Nanobody mutations against the delta subunit of 2-oxoglutarate ferredoxin oxidoreductase

The starting design is a 121-residue nanobody modelled against the delta subunit of a bacterial 2-oxoglutarate ferredoxin oxidoreductase. All structures and binding outcomes here come from computation, and none has been measured. Residues are numbered sequentially along each chain, not by an antibody scheme.

Starting design: QVQLVESGGGLVQAGGSLRLSCAASGFTIRGSVAHWYRQAPGKEREWVAAISPSGDRTHYADSVKGRFTISRDNAKNTVYLQMNSLKPEDTAVYYCNVIRILSDYSAEEYWGQGTQVTVSA

Target: MAKVSILEKYCKSCGLCIDVCPKKLLEIGDKSNQKGYFTVICKDQDKCTGCALCGMVCPDVAIEVYK

Folding the sequences together gives this model.
């Protein structure tokens, strides 16, 4: 089963991952990290296909994708 | 024949401005994510800026926020980096990176050859 993991301390709320997810599973959440950024969350892990586009485009290397 | 070609680099005094261009040929940049990176002599390559496919989202390294602006013109198939208030520590070779997302959601990654920016004190 595919899973996407957000490494919250690295996320800077840029939203590039949201734009590229083919299942539209990512959004900016309502909790901030210690640096004050609202971090990305996955709305439905069960629908993740493991394509890894989100991790590939993230400039802050804040996203891991597991298959 | 697919390539990215950066241009607009050069020698400029501290406090000056340059505008870099990254022109794509052989493929369209529509639907891609674009990045700028830079590499100073003896240092590792450093991420500088990113822009979403539509241009609505931009993101910057802390060292360049407020001074650099990434933009795109999909009709001209070109990505830009406007660099203002340049400092000697901005001296580097600047590289354009485009991640093209295909209809099957695979990705193709392209790099330009780089353009030199030198900022004198």
């Amino acid at each position: 089963m595919a899973k996407v993991s957000i490494l919250e301390k690295y996320c800077k709320s840029c939203g590039l991952c949201i734009d590229v997810c083919p299942k539209k599973l990512l959004e900016i959440g309502d909790k901030s990290n210690q640096k004050g950024y609202f971090t990305v969350i996955c709305k439905d892990q069960d629908k993740c296909t493991g394509c890894a586009l989100c991790g590939m485009v993230c400039p802050d290397v804040a996203i891991e994708v597991y298959k | 024949q697919v390539q990215l070609v950066e241009s607009g680099g050069g020698l400029v005094q501290a406090g000056g401005s340059l505008r870099l261009s990254c022109a794509a040929s052989g493929f369209t940049i529509r639907g891609s994510v674009a990045h700028w990176y830079r590499q100073a002599p003896g240092k590792e390559r450093e991420w500088v800026a990113a822009i979403s496919p539509s241009g609505d989202r931009t993101h910057y390294a802390d060292s360049v926020k407020g001074r650099f602006t990434i933009s795109r013109d999909n009709a001209k198939n070109t990505v830009y980096l406007q660099m203002n208030s340049l400092k000697p520590e901005d001296t580097a070779v600047y590289y354009c990176n485009v991640i093209r997302i295909l209809s099957d959601y695979s990705a193709e990654e392209y790099w330009g050859q780089g353009t030199q920016v030198t900022v004198s004190a």

The binder's Val33 in CDR1 and Ile99, Ile101 and Ala107 in CDR3 cover a hydrophobic helical surface made of target Leu16, Val20, Leu53, Met56 and Val57. Binder His35 hydrogen-bonds to the backbone of target Val57 and, with framework Trp47, rests against target Pro59. In CDR2, Arg57 forms a salt bridge with target Asp19, and His59 hydrogen-bonds to target Asp60. Framework Asp62 pairs with target Lys12, while Tyr105 in CDR3 lies on target Pro22. This is the first working design.

1. Ser52 to Lys and Arg57 to Ser, both in CDR2, send computed binding down. Ser52 only grazes target Leu16 and Asp19, whereas Arg57 lies on target Gly15 and pairs with Asp19. The mutant cannot be placed reliably, and either the loss of the arginine contacts or the added length of lysine could be responsible.

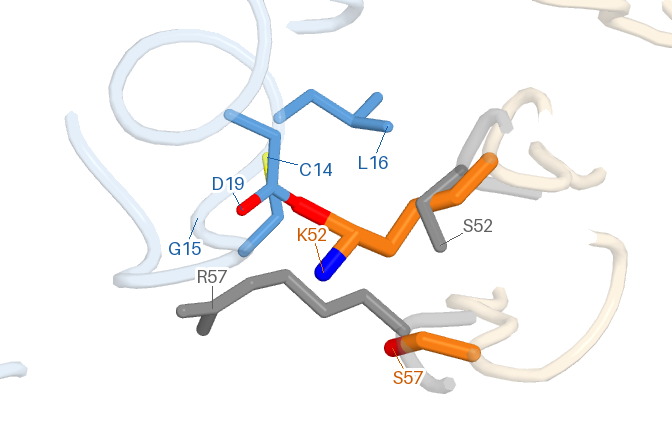
Ser52 to Lys and Arg57 to Ser, with old side chains in gray, new ones in orange, and target Cys14, Gly15, Leu16 and Asp19 in blue. Each close-up shows one of several predicted models, with close polar atoms joined by dashes; some don't hold up in repeat predictions, and the text doesn't count them.

2. Arg57 to Ile with Tyr105 to Arg is predicted to be neutral. Ile57 gives up the salt bridge but fits against target Gly15, Leu16 and Asp19. Position 105 moves from target Pro22 to Cys51, and binder His35 gains packing against target Val57. The mutations may each matter little or may cancel, and neither is kept.

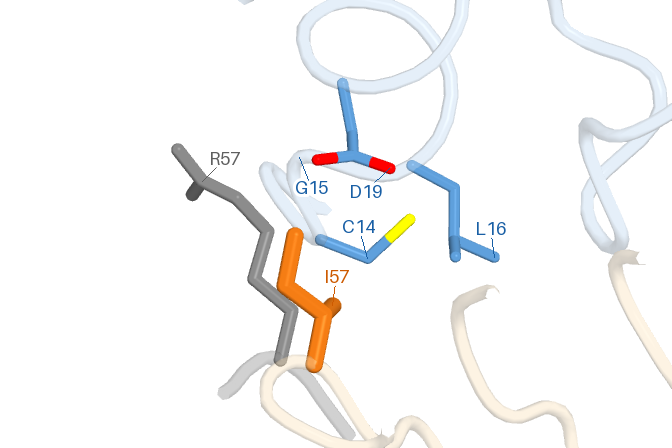
Arg57 to Ile beside target Cys14, Gly15, Leu16 and Asp19.

3. Ala50 to Met and Ser52 to Ile bring a large predicted loss. Both original CDR2 residues are small and just reach target Leu16, with Ser52 also brushing target Asp19. No dependable binding mode emerges for the mutant. Crowding is a plausible cause, though it cannot be assigned to either mutation.

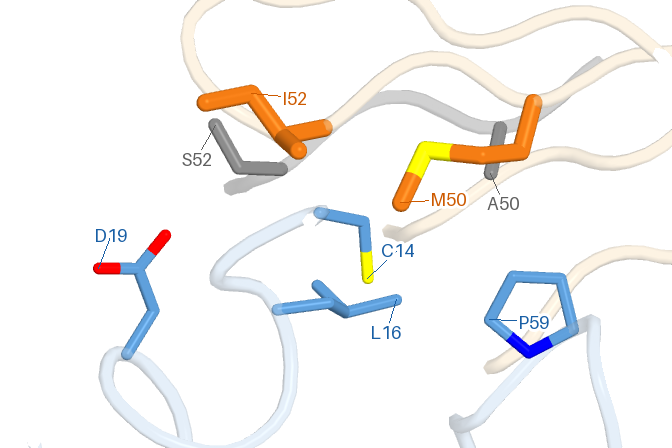
Ala50 to Met and Ser52 to Ile near target Cys14, Leu16, Asp19 and Pro59.

4. The mutant carrying Arg30 to Glu, Val33 to Ile and Ala107 to Met scores below the working design. Arg30 in CDR1 has no lasting contact, but Val33 sits against target Leu16 and Val57, and Ala107 against target Met56. Enlarging residues that already touch the target may spoil the fit, although the mutant's placement is too uncertain to show this.

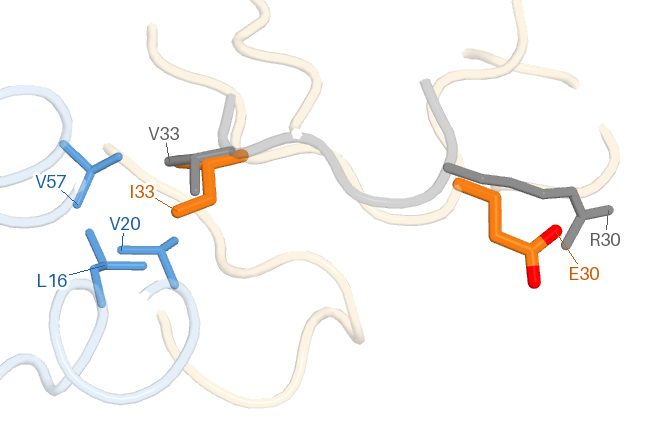
Val33 to Ile and Arg30 to Glu, with target Leu16, Val20 and Val57.

5. Glu109 to Asp leaves computed binding about level and is not carried forward. This CDR3 position only skims target Met56 with either side chain, so shortening it while keeping the charge probably changes little at the interface.

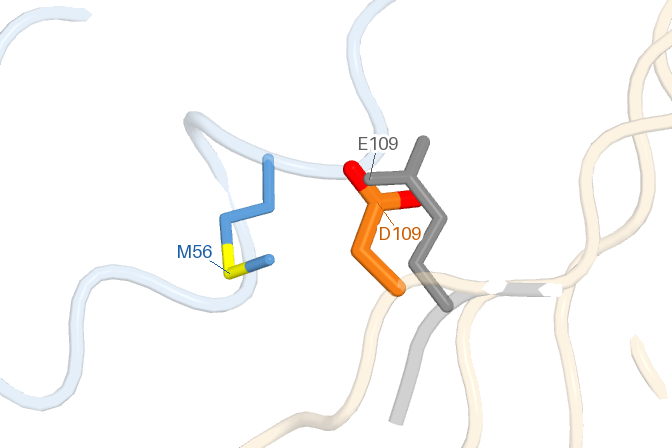
Glu109 to Asp near target Met56.

6. Ile51 to Tyr, in CDR2, scores about the same as the working design and is set aside. Either residue scarcely meets target Leu16, but the neighbouring contacts shift. Binder Ala50 now touches target Leu16, binder Pro53 reaches target Val20, and binder Ser52 hydrogen-bonds to target Asp19, which loses its salt bridge to Arg57. These changes appear to balance.

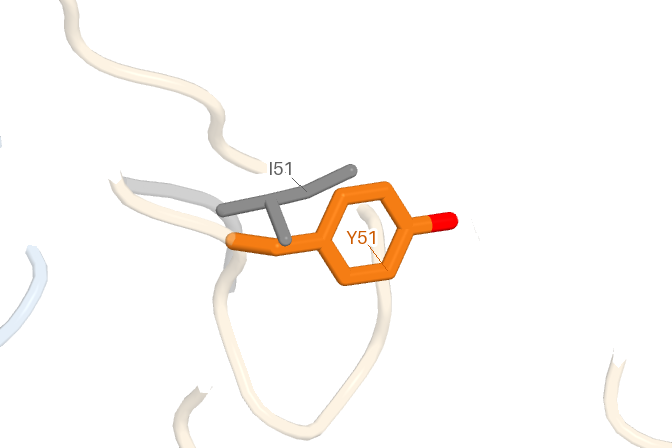
Ile51 to Tyr, with no target residue close enough to be drawn.

7. Ile99 to Thr is predicted to be deleterious. Isoleucine lies against target Met56 and Val57, and with threonine the complex has no well-defined arrangement. A smaller side chain bearing a hydroxyl is probably a poorer cover for these nonpolar residues.

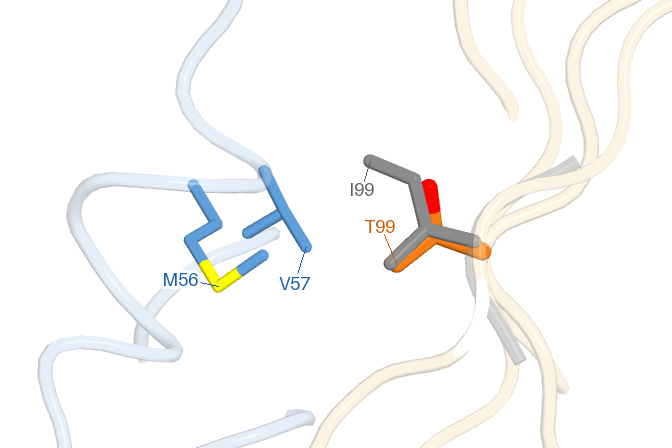
Ile99 to Thr beside target Met56 and Val57.

8. With Val33 to Ile alone, computed binding goes down. Valine nestles against target Leu16 and Val57, while the mutant's position on the target is uncertain. One extra carbon is enough to cause a loss, which suggests a tight space and a possible contribution to the result for mutant 4.

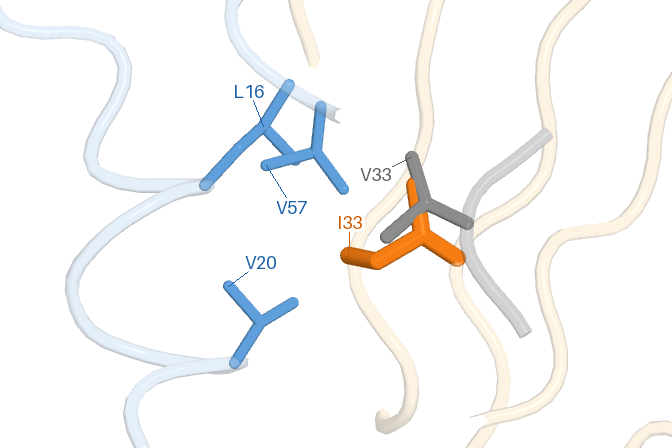
Val33 to Ile among target Leu16, Val20 and Val57.

9. His35 to Ser, His59 to Leu and Ile99 to Val together give a predicted loss. Leucine cannot reproduce the hydrogen bond from His59 to target Asp60. Serine offers less surface for target Pro59, as does valine for target Met56 and Val57. Without a trustworthy model of the complex, the share of each mutation stays open.

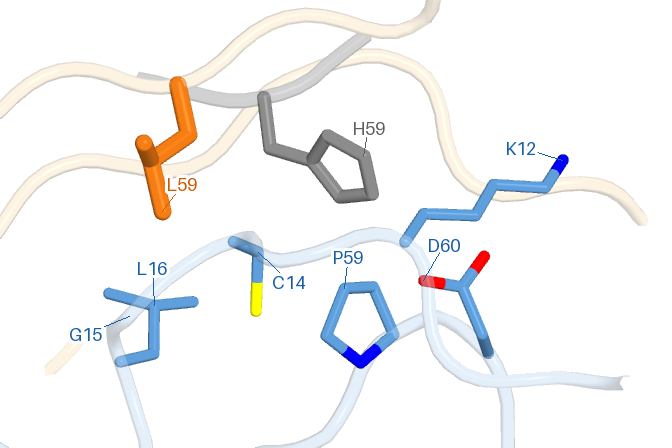
His59 to Leu near target Lys12, Cys14, Pro59 and Asp60.

10. Pro53 to Ile with Arg57 to Glu scores below the working design. Pro53 in CDR2 lies at the fringe of target Asp19, the salt-bridge partner of Arg57. Glutamate would put like charges together there, but the new contacts are unresolved, and replacing proline could also alter the loop.

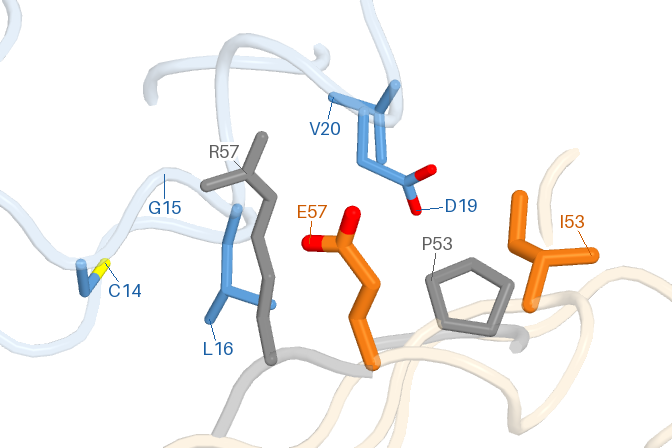
Arg57 to Glu and Pro53 to Ile near target Gly15, Leu16, Asp19 and Val20.

11. Tyr105 to Glu raises computed binding, and this mutant becomes the working design. Glutamate keeps the contact that tyrosine makes with target Pro22 and adds a hydrogen bond to target Thr49. A carboxylate is a good acceptor for a polar loop residue such as threonine, which likely accounts for the gain.

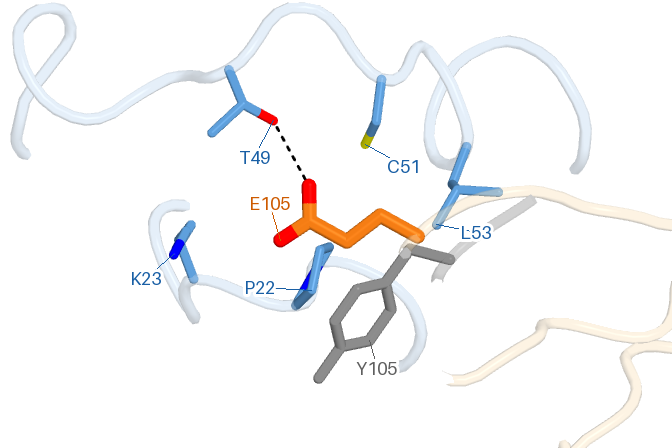
Tyr105 to Glu with target Pro22, Lys23, Thr49, Cys51 and Leu53.

12. Gly31 to Asn and His35 to Phe, both in CDR1, are predicted to be beneficial and join the working design. Position 31 has no persistent contact before or after. Phe35 leans on target Val57, giving up histidine's backbone hydrogen bond there and its contact with target Pro59. Binder His59 now meets that proline, Glu105 shifts its packing from target Pro22 to Thr49 and Cys51, and binder Ile101 leaves target Leu53. A nonpolar ring against valine is a reasonable explanation, but the two mutations are not separated.

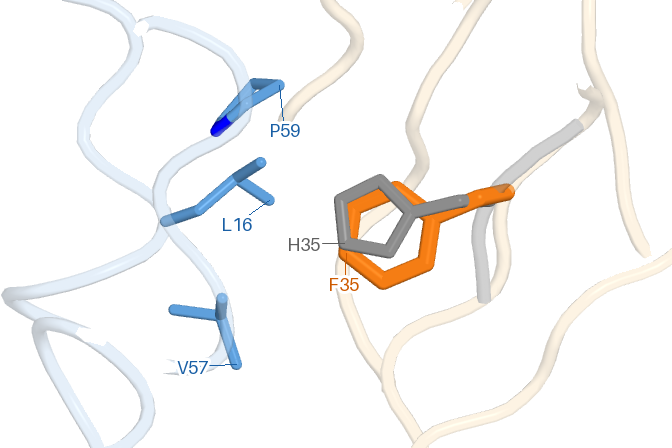
His35 to Phe beside target Leu16, Val57 and Pro59.

13. Arg57 to Ile, now on its own, yields a predicted gain and is kept. In the working design, arginine touches target Gly15 and Asp19, with a backbone hydrogen bond to the former and a salt bridge to the latter. Isoleucine loses those bonds but still touches both residues and adds target Leu16. Covering leucine may be worth more than polar bonds that compete with water. The neutral result for mutant 2 could reflect its Arg105 or its different background.

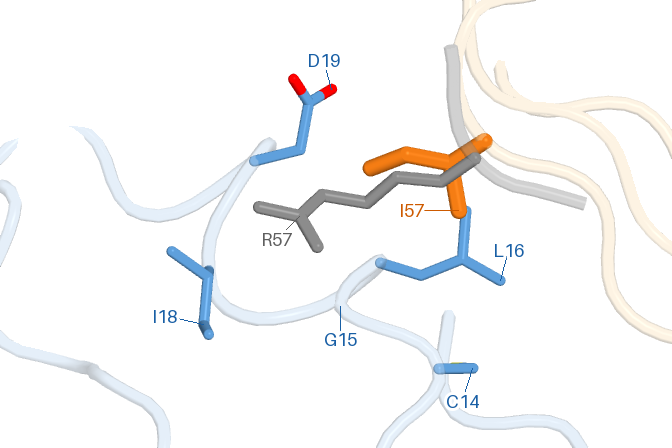
Arg57 to Ile with target Gly15, Leu16, Ile18 and Asp19.

14. Ile57 to Val takes computed binding down, so isoleucine stays. Valine retains target Gly15 and Leu16 but no longer lies against Asp19. The extra reach of isoleucine seems useful here, in contrast to binder position 33.

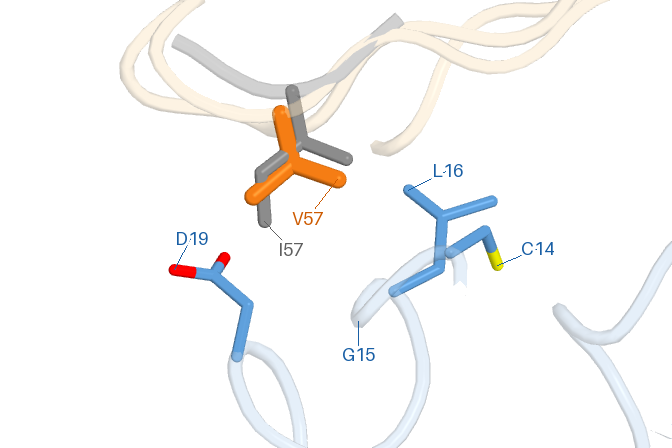
Ile57 to Val beside target Cys14, Gly15, Leu16 and Asp19.

15. The mutant with Ser52 to Asn, Asp56 to Gly and Glu109 to Met scores above the working design and replaces it. Where serine only brushes target Leu16 and Asp19, asparagine donates a hydrogen bond to Asp19. Positions 56 in CDR2 and 109 in CDR3 have no steady contact in either form. The new bond is the most visible explanation, though removing two negative charges or loosening CDR2 may also contribute.

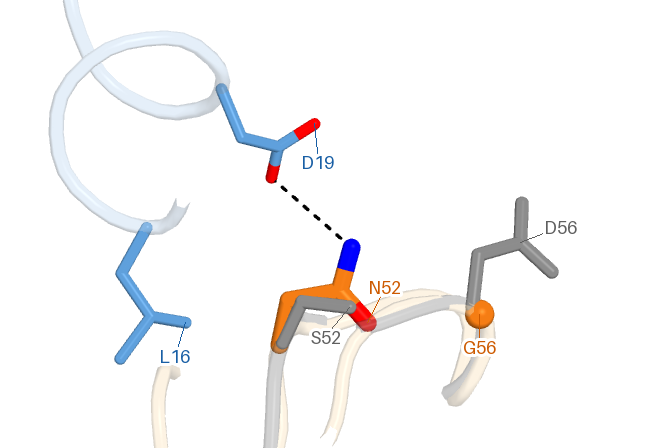
Ser52 to Asn and Asp56 to Gly near target Leu16 and Asp19.

16. His59 to Trp, Ile99 to Asn and Glu105 to Arg are predicted to be strongly deleterious. His59 sits among target Lys12, Cys14 and Pro59 and bonds to Asp60. Ile99 covers target Met56 and Val57, and Glu105 engages target Thr49 and Cys51. The mutant finds no convincing placement. Added bulk, polarity on a hydrophobic patch and a reversed charge could each be at fault.

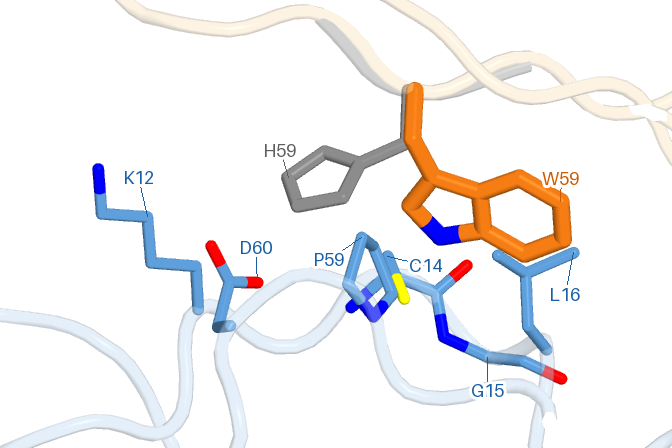
His59 to Trp, with the mutant laid onto the earlier design's pose, near target Lys12, Cys14, Pro59 and Asp60.

17. Asn52 to Glu drives computed binding far down. Asparagine donates a hydrogen bond to target Asp19, whereas charged glutamate has no side-chain donor and would face another acid. Repulsion is the likely cause, although the mutant's contacts cannot be established.

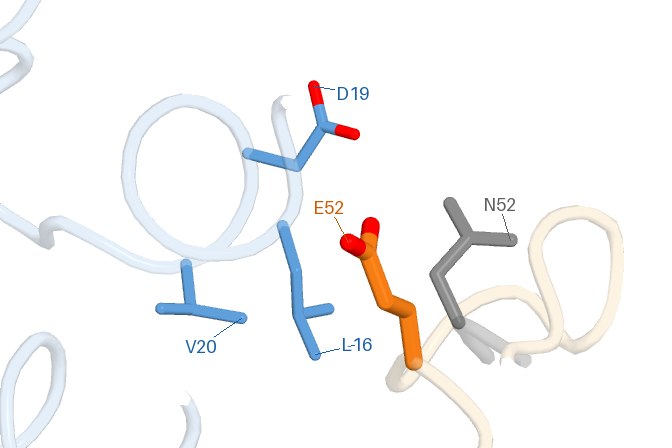
Asn52 to Glu beside target Leu16, Asp19 and Val20.

18. Phe35 to Gln produces a predicted loss, and phenylalanine is retained. The ring's contact with target Val57 disappears, and glutamine makes only glancing contact with target Pro59. This supports the inference that nonpolar packing at position 35 contributes to the gain in mutant 12.

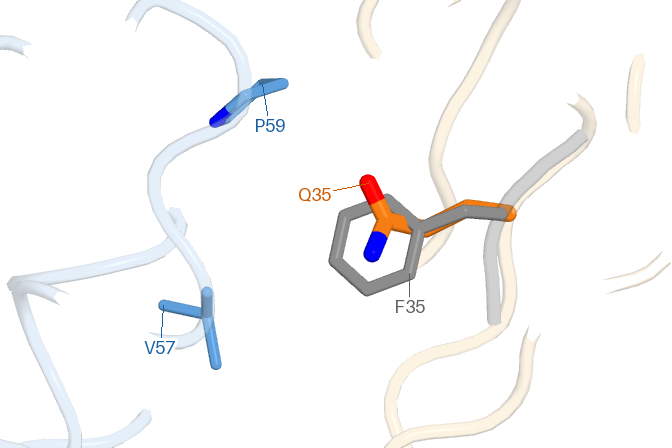
Phe35 to Gln near target Val57 and Pro59.

The best design overall is mutant 15, which has a confidently modelled interface and scores far above the start in computed binding. It carries Gly31 to Asn, His35 to Phe, Ser52 to Asn, Asp56 to Gly, Arg57 to Ile, Tyr105 to Glu and Glu109 to Met.

Final design: QVQLVESGGGLVQAGGSLRLSCAASGFTIRNSVAFWYRQAPGKEREWVAAINPSGGITHYADSVKGRFTISRDNAKNTVYLQMNSLKPEDTAVYYCNVIRILSDESAEMYWGQGTQVTVSA

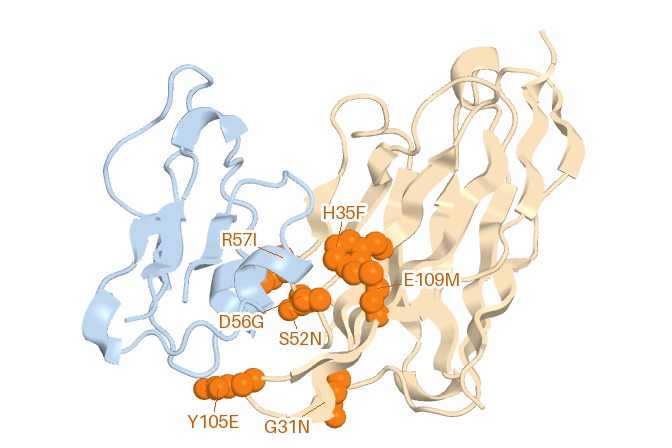
The whole final complex, with the target in pale blue, the binder in pale orange and side chains that differ from the start as orange spheres.

The predictions favor closely sized hydrophobic side chains over this target's helical surface. Binder Val33, Phe35, Ile99 and Ala107 cover the patch at target Met56 and Val57, binder Ile101 meets target Val20, and binder Ile57 spans target Leu16 and Asp19. On the target's loops, Pro59 and Pro22 support binder Trp47 and Asp104, respectively, though neither binder residue is varied.

Around this core, the predictions favor matched polar partners: a neutral donor at binder position 52 for target Asp19, and glutamate at 105 for target Thr49. Binder His59 keeps its bond to target Asp60, and the untested binder Asp62 keeps its salt bridge with target Lys12.

Single mutations argue against enlarging binder Val33, shortening Ile57, replacing Phe35 with glutamine or Ile99 with threonine, and especially placing an acid at position 52. Bulkier hydrophobic residues at binder positions 50 and 52, an acid at 57 and replacements for His59 also accompany predicted losses, though only in combined mutants.